# Side-chain swaps in a minibinder for a universal stress protein

The target is a nucleotide-binding universal stress protein of the UspA family from *Pectinatus*.

Target sequence: MREIKSILVPIDGSVHSERALEQAIYIAGLSQAELVVLYVIDLNTAVSAVERMSLDTYVPDDIDKEGKRVLEQAKKKVSAAKREASYVLKIGDPSKMILKYSKDKKSDLIVMGSRGLGTIKQIIMGSVSQYLVSRADCPVLIVR

Starting minibinder: EEEDDEDIEYDEDIEFIKEIKSLAAEFIKNNDEDAAEQFAQDIREHAKEFDPDMVRVLYRLRDIFFERLLLRKELERRRRSQ

A model of the two together, with the target as the first chain:
């Protein structure tokens, strides 16, 4: 049996990721585990946005602004629960980056949301959570 | 001030991407071939520091921005011809 010492919580600002964070805070409190809150800037989405931009009106966006905002909101929530966490901002492919981070840091548990899709509410997991469930080296708790 | 972000562990690749996009914005806006060459050089110099998926994305960004530069030059040529 493996002790849970490190919990990784990928977030993206969605309601599902907020619920995952709340659950992870609770579990970290019970287990005294280190909590790591991770936001991954999706480079492929940034590239696709550039591909769609007008030739005459390219303006560089602040690619880390949303990630900073989401992590600061998470920090407020964790602090309100009288807990501490590490906050990490990465860029890349979310699925692969979360997996790589969890392996490199030897996370004992990943707690994440199922998805943020509006019309199919029940069962369909997002592509990121599906990827991690199938490939992670540690348990993955999917929060609905 | 920006005191709240001092607790965040940053991926230095974020700052590199911001620099690349800033350079691209300048060479596209100004039709600046020298800036375009510097952009390509920056990608090449940093490519060896990234994993393969990031390298693929960086080269895709390079290709997009060069295509934009070429399109801008063609549009300028057509304006002058008319």
């Amino acid at each position: 049996m493996r002790e849970i010492k490190s919990i990784l919580v990928p977030i993206d600002g969605s309601v599902h990721s907020e619920r995952a964070l709340e659950q992870a805070i609770y579990i970290a409190g019970l287990s005294q585990a280190e909590l790591v809150v991770l936001y991954v800037i999706d480079l492929n989405t940034a590239v696709s946005a550039v591909e769609r931009m007008s030739l005459d009106t390219y303006v560089p966006d602040d690619i880390d602004k949303e990630g900073k905002r989401v992590l600061e909101q998470a920090k407020k929530k964790v602090s309100a629960a009288k807990r501490e966490a590490s906050y990490v901002l990465k860029i890349g492919d979310p699925s692969k980056m979360i997996l790589k981070y969890s392996k490199d840091k030897k996370s004992d548990l990943i707690v994440m949301g199922s998805r943020g899709l509006g019309t199919i509410k029940q069962i369909i997991m997002g592509s990121v959570s599906q990827y991690l469930v199938s490939r992670a080296d540690c348990p993955v708790l999917i929060v609905r | 001030e920006e005191e709240d972000d001092e607790d965040i562990e940053y991926d230095e690749d974020i700052e590199f991407i911001k620099e690349i996009k800033s350079l691209a914005a300048e060479f596209i806006k100004n039709n600046d071939e020298d800036a375009a060459e510097q952009f390509a050089q920056d990608i090449r110099e940093h490519a060896k520091e990234f994993d393969p998926d990031m390298v693929r994305v960086l080269y895709r960004l390079r290709d997009i921005f060069f295509e934009r530069l070429l399109l801008r030059k063609e549009l300028e040529r057509r304006r002058r011809s008319q």

All structures and binding outcomes here are predicted rather than measured.

## E9→R + D13→I

The variant E9→R + D13→I ranks far lower than the starting design, which remains the current lead. Binder loop residue E9 normally pairs its backbone with those of target Y87 and L89, while D13, in binder helix 1, only grazes target I91. With both acids replaced, no reliable binding mode emerges, so the contacts cannot show which swap does the harm.

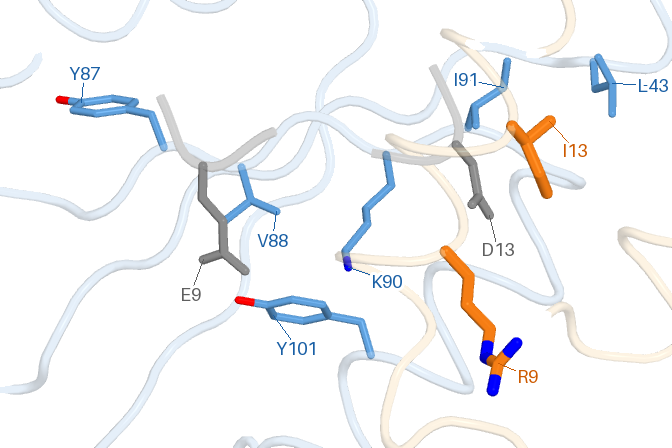
E9→R + D13→I overlaid on the earlier pose, with old side chains in gray, new ones in orange, and target residues including Y87, K90 and I91 in blue. These views use one predicted model apiece and draw its polar contacts as dashes; only those that persist from model to model count as bonds in the text.

## I64→Y + R72→L

Swapping I64→Y + R72→L in binder helix 3 leaves the ranking about level, and neither change is kept. The tyrosine retains isoleucine's contact with target E51 and also reaches V50, whereas leucine cannot make arginine's hydrogen bond to the backbone of target L55. Nearby, binder R68 loses its bonds to the backbone of target V50 and E51. Gains and losses may roughly cancel.

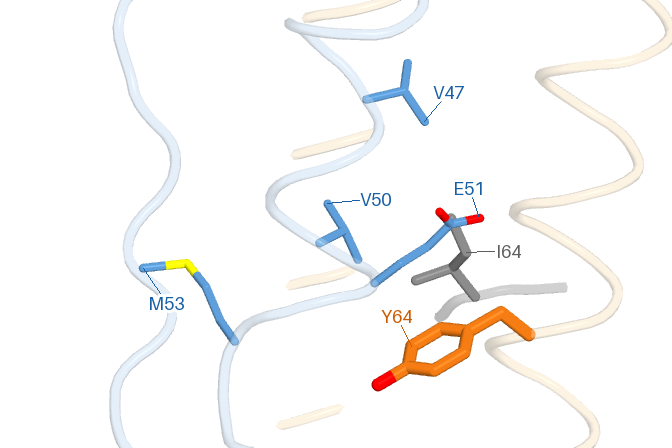
I64→Y beside target V47, V50, E51 and M53.

## I20→V

I20→V is predicted to strengthen binding, and this variant becomes the current lead. Neither side chain at this helix 1 position makes lasting contact with the target. Elsewhere, binder Y10 settles against target D64, binder K21 hydrogen-bonds to the backbone of target A46, and binder I28 meets target L55. The smaller valine may let the helix sit differently, an indirect effect that the contacts alone cannot establish.

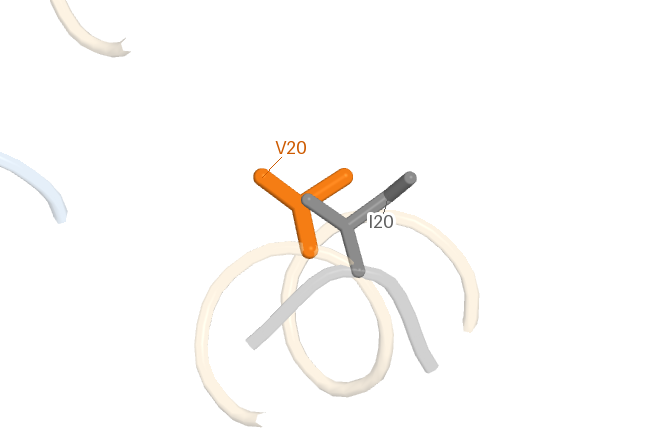
I20→V, with no target residue near enough to be drawn.

## S22→R + K29→Y

With S22→R + K29→Y, predicted binding is essentially unchanged, and the current lead stands. Binder S22 just brushes target P60, and the longer arginine finds no stable partner. Farther along helix 1, neither lysine nor tyrosine at position 29 engages the target consistently, so the extra bulk adds no evident interface.

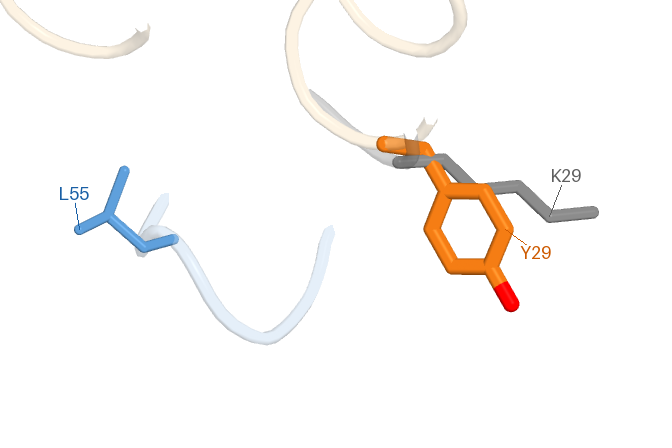
K29→Y with target L55.

## K18→V + R72→K

The pair K18→V + R72→K ranks lower than the current lead. In helix 1, binder K18 lies against target I63 and D64 and forms a salt bridge with the latter. Valine keeps only the nonpolar contact with I63. Lysine at binder position 72 loses the hydrogen bond to target L55. Because that bond also disappears in the neutral R72→L variant, the missing salt bridge is the likelier cause, although the swaps are not separated.

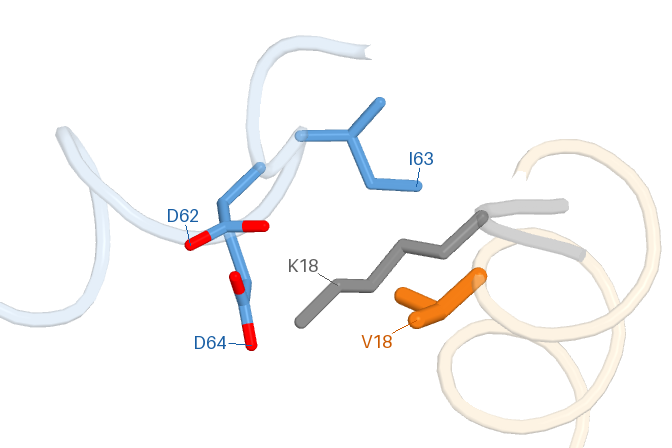
K18→V beside target D62, I63 and D64.

## R60→V + I64→L

R60→V + I64→L is predicted to destabilize the complex and is dropped. Binder R60, in helix 3, forms a salt bridge with target E51, whereas the short, uncharged valine only skims target V47, V50 and E51. The swap at binder position 64 moves that residue's contact from target E51 to V50. Both changes thus withdraw from the same glutamate, which may account for the decline.

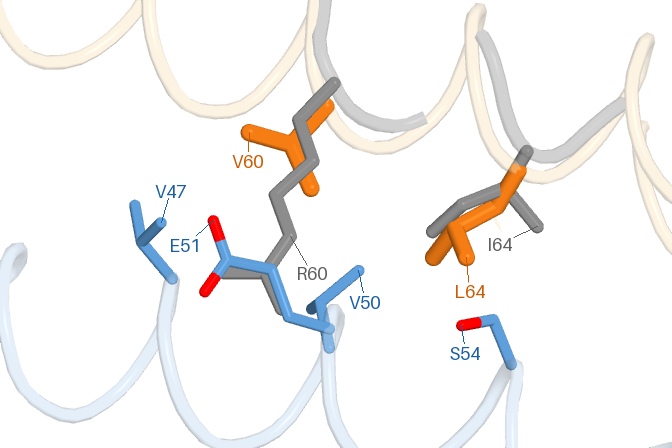
R60→V + I64→L near target V47, V50 and E51, with the old binder overlaid on the new pose.

## K29→Y

On its own, K29→Y ranks lower, so the lysine stays. Binder position 29 again has no persistent target partner before or after the swap. Other helix 1 contacts lapse, including binder I17 with target I91 and binder A25 with target P60. The local contacts explain neither this result nor why the same tyrosine is tolerated alongside S22→R.

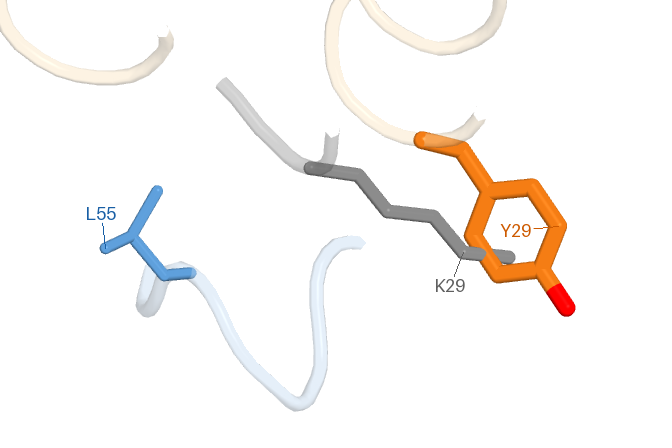
The single swap K29→Y, shown with target L55.

## K18→N + L61→A

Together, K18→N + L61→A are predicted to weaken binding greatly, and both are discarded. Asparagine hydrogen-bonds to target D64 and the backbone of I63, but has no charge to preserve lysine's salt bridge. In helix 3, binder L61 covers target V47 and V50, while alanine reaches only V50. The new polar bonds appear to be poor compensation for giving up both charge pairing and hydrophobic cover.

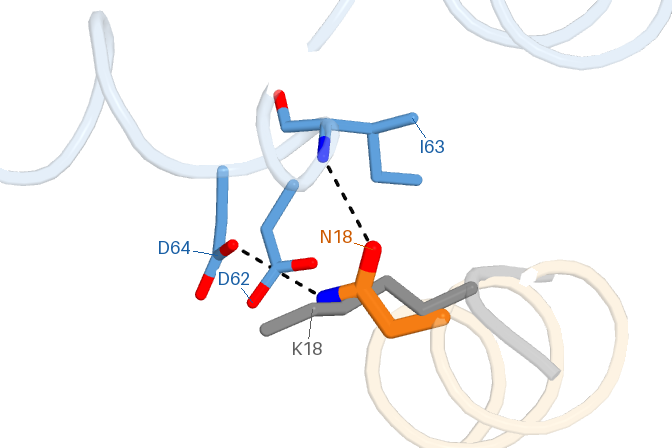
K18→N next to target D62, I63 and D64.

## D11→S

The single swap D11→S ranks far below the current lead. Binder loop residue D11 pairs its backbone with target L89, rests against K90 and hydrogen-bonds to the backbone of I91. Serine preserves the L89 and K90 contacts but loses the bond to I91, and neighboring binder Y10 loses its hydrogen bond to target D64. Aspartate's longer side chain is a good acceptor for a backbone NH, and probably fastens the loop where it leads into helix 1.

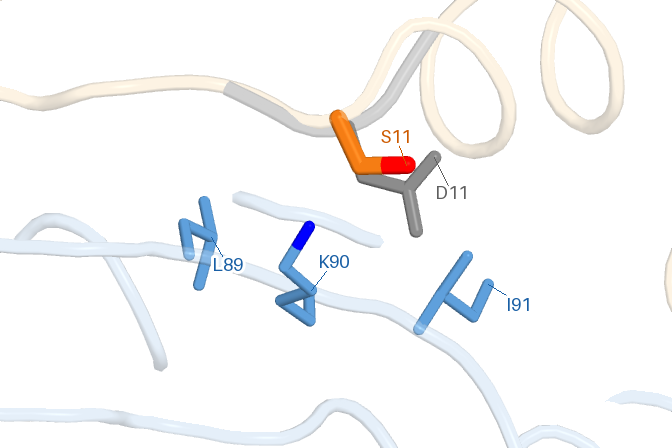
D11→S alongside target L89, K90 and I91.

## I8→V + K18→Y

Predicted binding weakens with I8→V + K18→Y, and the current lead is unchanged. Binder loop residue I8 spans target L71 and Y87, but the shorter valine touches only Y87. Tyrosine at binder position 18 lies against target D61, I63 and D64, offering D64 a hydrogen bond in place of a salt bridge. Either swap could be responsible, though removal of this lysine again accompanies a decline.

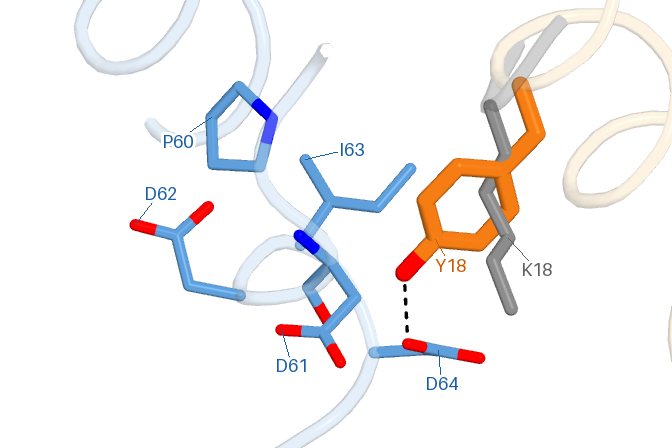
K18→Y beside the target segment from P60 to D64.

## R68→W + R72→Y

The aromatic pair R68→W + R72→Y ranks lower and is not retained. These helix 3 arginines hydrogen-bond to the target backbone, R68 at target E51 and M53, and R72 at target L55. Tryptophan merely grazes L55, tyrosine finds no regular partner, and the binder shifts its pose. This stretch of target backbone seems better served by flexible hydrogen-bond donors than by bulky rings.

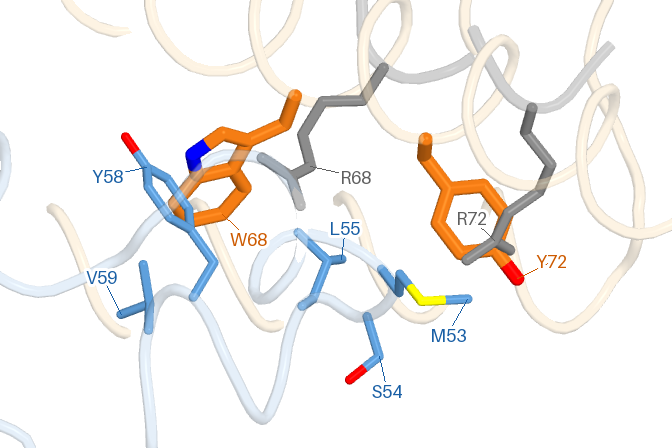
R68→W + R72→Y near target M53, L55 and Y58, with the old binder overlaid on the new pose.

## R60→K

R60→K is predicted to destabilize the complex, so arginine remains. Lysine keeps the salt bridge to target E51 and even adds packing against V47 and E51. The losses occur farther away, between binder Y10 and target D64 and between binder I17 and target I91. The local contacts do not explain the outcome, but positive charge alone appears insufficient here.

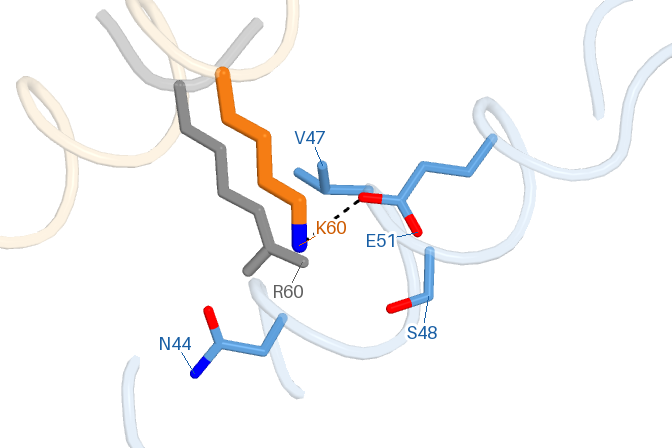
R60→K among target N44, V47, S48 and E51.

## I8→Y + A25→L

The variant I8→Y + A25→L ranks below the current lead. Tyrosine maintains the binder loop's contacts with target L71 and Y87 and adds a hydrogen bond to the backbone of target K68. In helix 1, binder A25 fits against target Y58 and P60, whereas leucine only brushes Y58, and binder I28 parts from target L55. Leucine may be too large for this close approach, although its effect is not isolated.

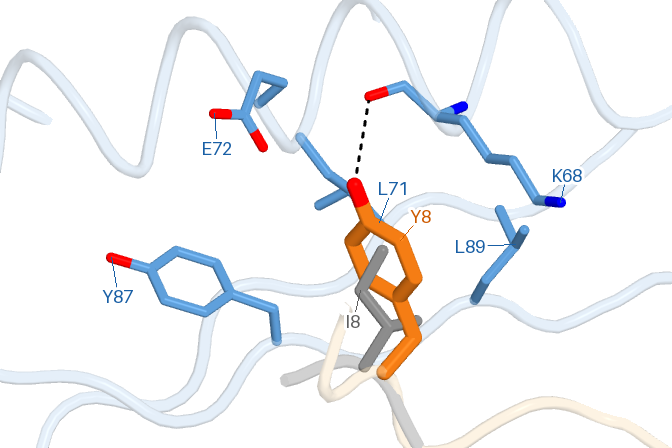
I8→Y with target K68, L71, E72, Y87 and L89.

## K21→I + F65→A

K21→I + F65→A is predicted to stabilize the complex, and both swaps join I20→V in the current lead. Binder K21, in helix 1, forms a salt bridge with target D61, touches I63 and bonds to the backbone of A46. Isoleucine trades these for nonpolar packing against target A46 and V50.

In helix 3, binder F65 has no consistent target contact in the preceding lead. Its alanine replacement lightly touches target V50, which binder I64 now also reaches. A branched hydrophobe and a smaller neighbor plausibly improve the fit around V50, but the credit belongs to the pair.

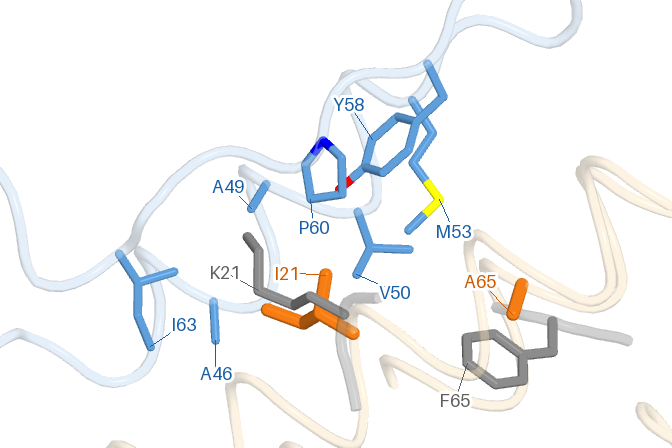
K21→I + F65→A amid target residues including A46, A49, V50 and I63.

## D11→E + D13→K

With D11→E + D13→K, the design ranks far lower and is set aside. It cannot be placed reliably on the target, so its new contacts are unknown. Glutamate keeps the charge of binder D11, but its extra methylene may spoil the bond to the backbone of target I91. That would agree with the serine result, although the charge reversal at binder position 13, previously at the fringe of I91, could also contribute.

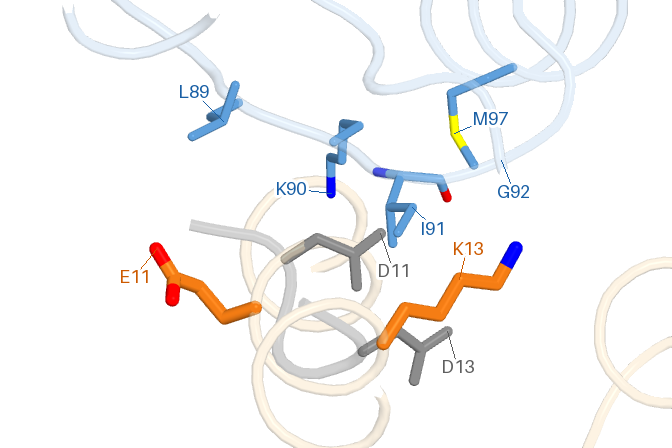
D11→E + D13→K overlaid on the earlier pose, near target L89, K90 and I91.

## I14→E + R68→V

I14→E + R68→V is predicted to weaken binding sharply, leaving the current lead in place. Binder I14, in helix 1, nestles among target I41, D64, L89, K90 and I91. Glutamate would bring a negative charge into this largely hydrophobic site, next to an aspartate. Valine at binder position 68 cannot reproduce arginine's hydrogen bond to the backbone of target E51. Both are plausible penalties, but the variant yields no dependable pose in which to examine them.

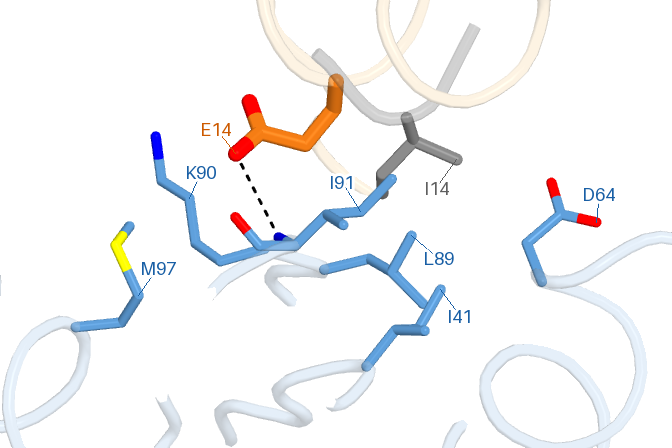
I14→E surrounded by target I41, D64, L89, K90, I91 and M97.

## D5→P + D7→G

The loop swaps D5→P + D7→G rank higher and are carried forward. Binder D5 only skims target E72, and proline makes no sustained contact. Binder D7 gives up a salt bridge with target K75, leaving a glycine that grazes Y87. Meanwhile, binder I21 gains target A49 and I63, and binder A25 gains target M53.

Proline restricts the backbone, glycine frees it, and both swaps remove negative charge. Any of these effects might help the binder settle, but the local contacts offer no clear explanation.

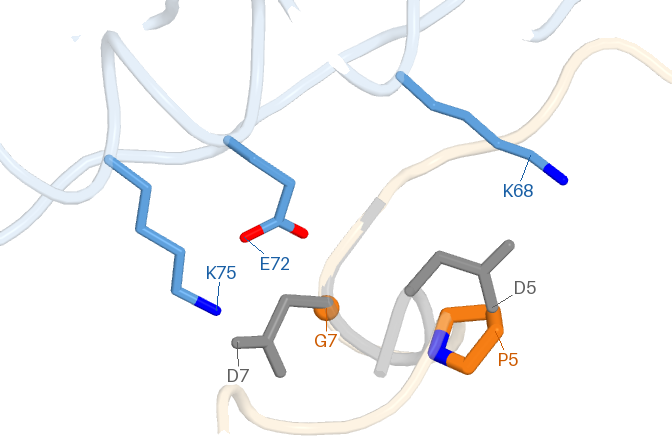
D5→P + D7→G near target K68, E72 and K75.

## D5→P + D7→G + I20→V + K21→I + F65→A

The best design overall carries these five swaps. It ranks far higher than the start, and its interface is predicted with confidence.

Final sequence: EEEDPEGIEYDEDIEFIKEVISLAAEFIKNNDEDAAEQFAQDIREHAKEFDPDMVRVLYRLRDIAFERLLLRKELERRRRSQ

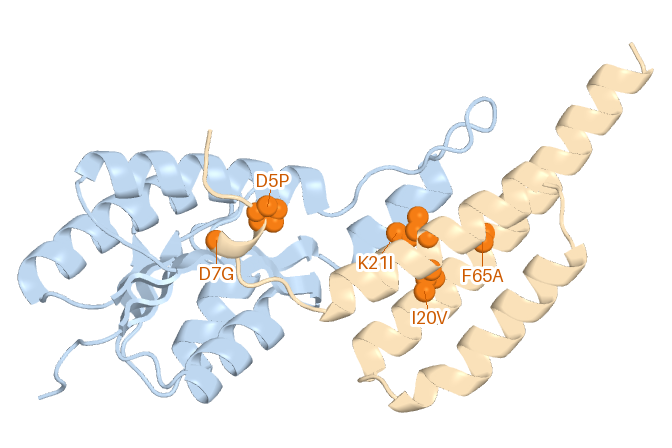
The whole final complex, with the target in pale blue, the binder in pale orange and side chains that differ from the start as orange spheres.

## What the target wants from a binder

The predictions favor a binder loop that runs along the target strand from Y87 to I91, paired through the backbones of binder E9 and D11. Aspartate at position 11 has the clearest support, since serine alone causes a large decline. On either side, the models retain hydrophobic isoleucines: binder I8 against target L71 and Y87, and binder I14 among target I41, L89 and I91.

Along helix 1, they favor lysine at 18 for target D62 and D64, a branched hydrophobe at 21 for the patch around target A46, V50 and I63, and a small residue at 25 beside target P60. In helix 3, they favor arginine over lysine at 60, leucine at 61 over target V47 and V50, and arginine at 68 for the backbone of target E51 and M53. Most of these preferences come from paired swaps and are correspondingly tentative.

Binder positions with little direct contact also matter in the models, which prefer valine at 20, alanine at 65 together with I21, and proline with glycine at 5 and 7. The predictions argue against altering binder D11, placing charge at 14, neutralizing 18, trimming 61 or replacing both 68 and 72 with aromatic rings.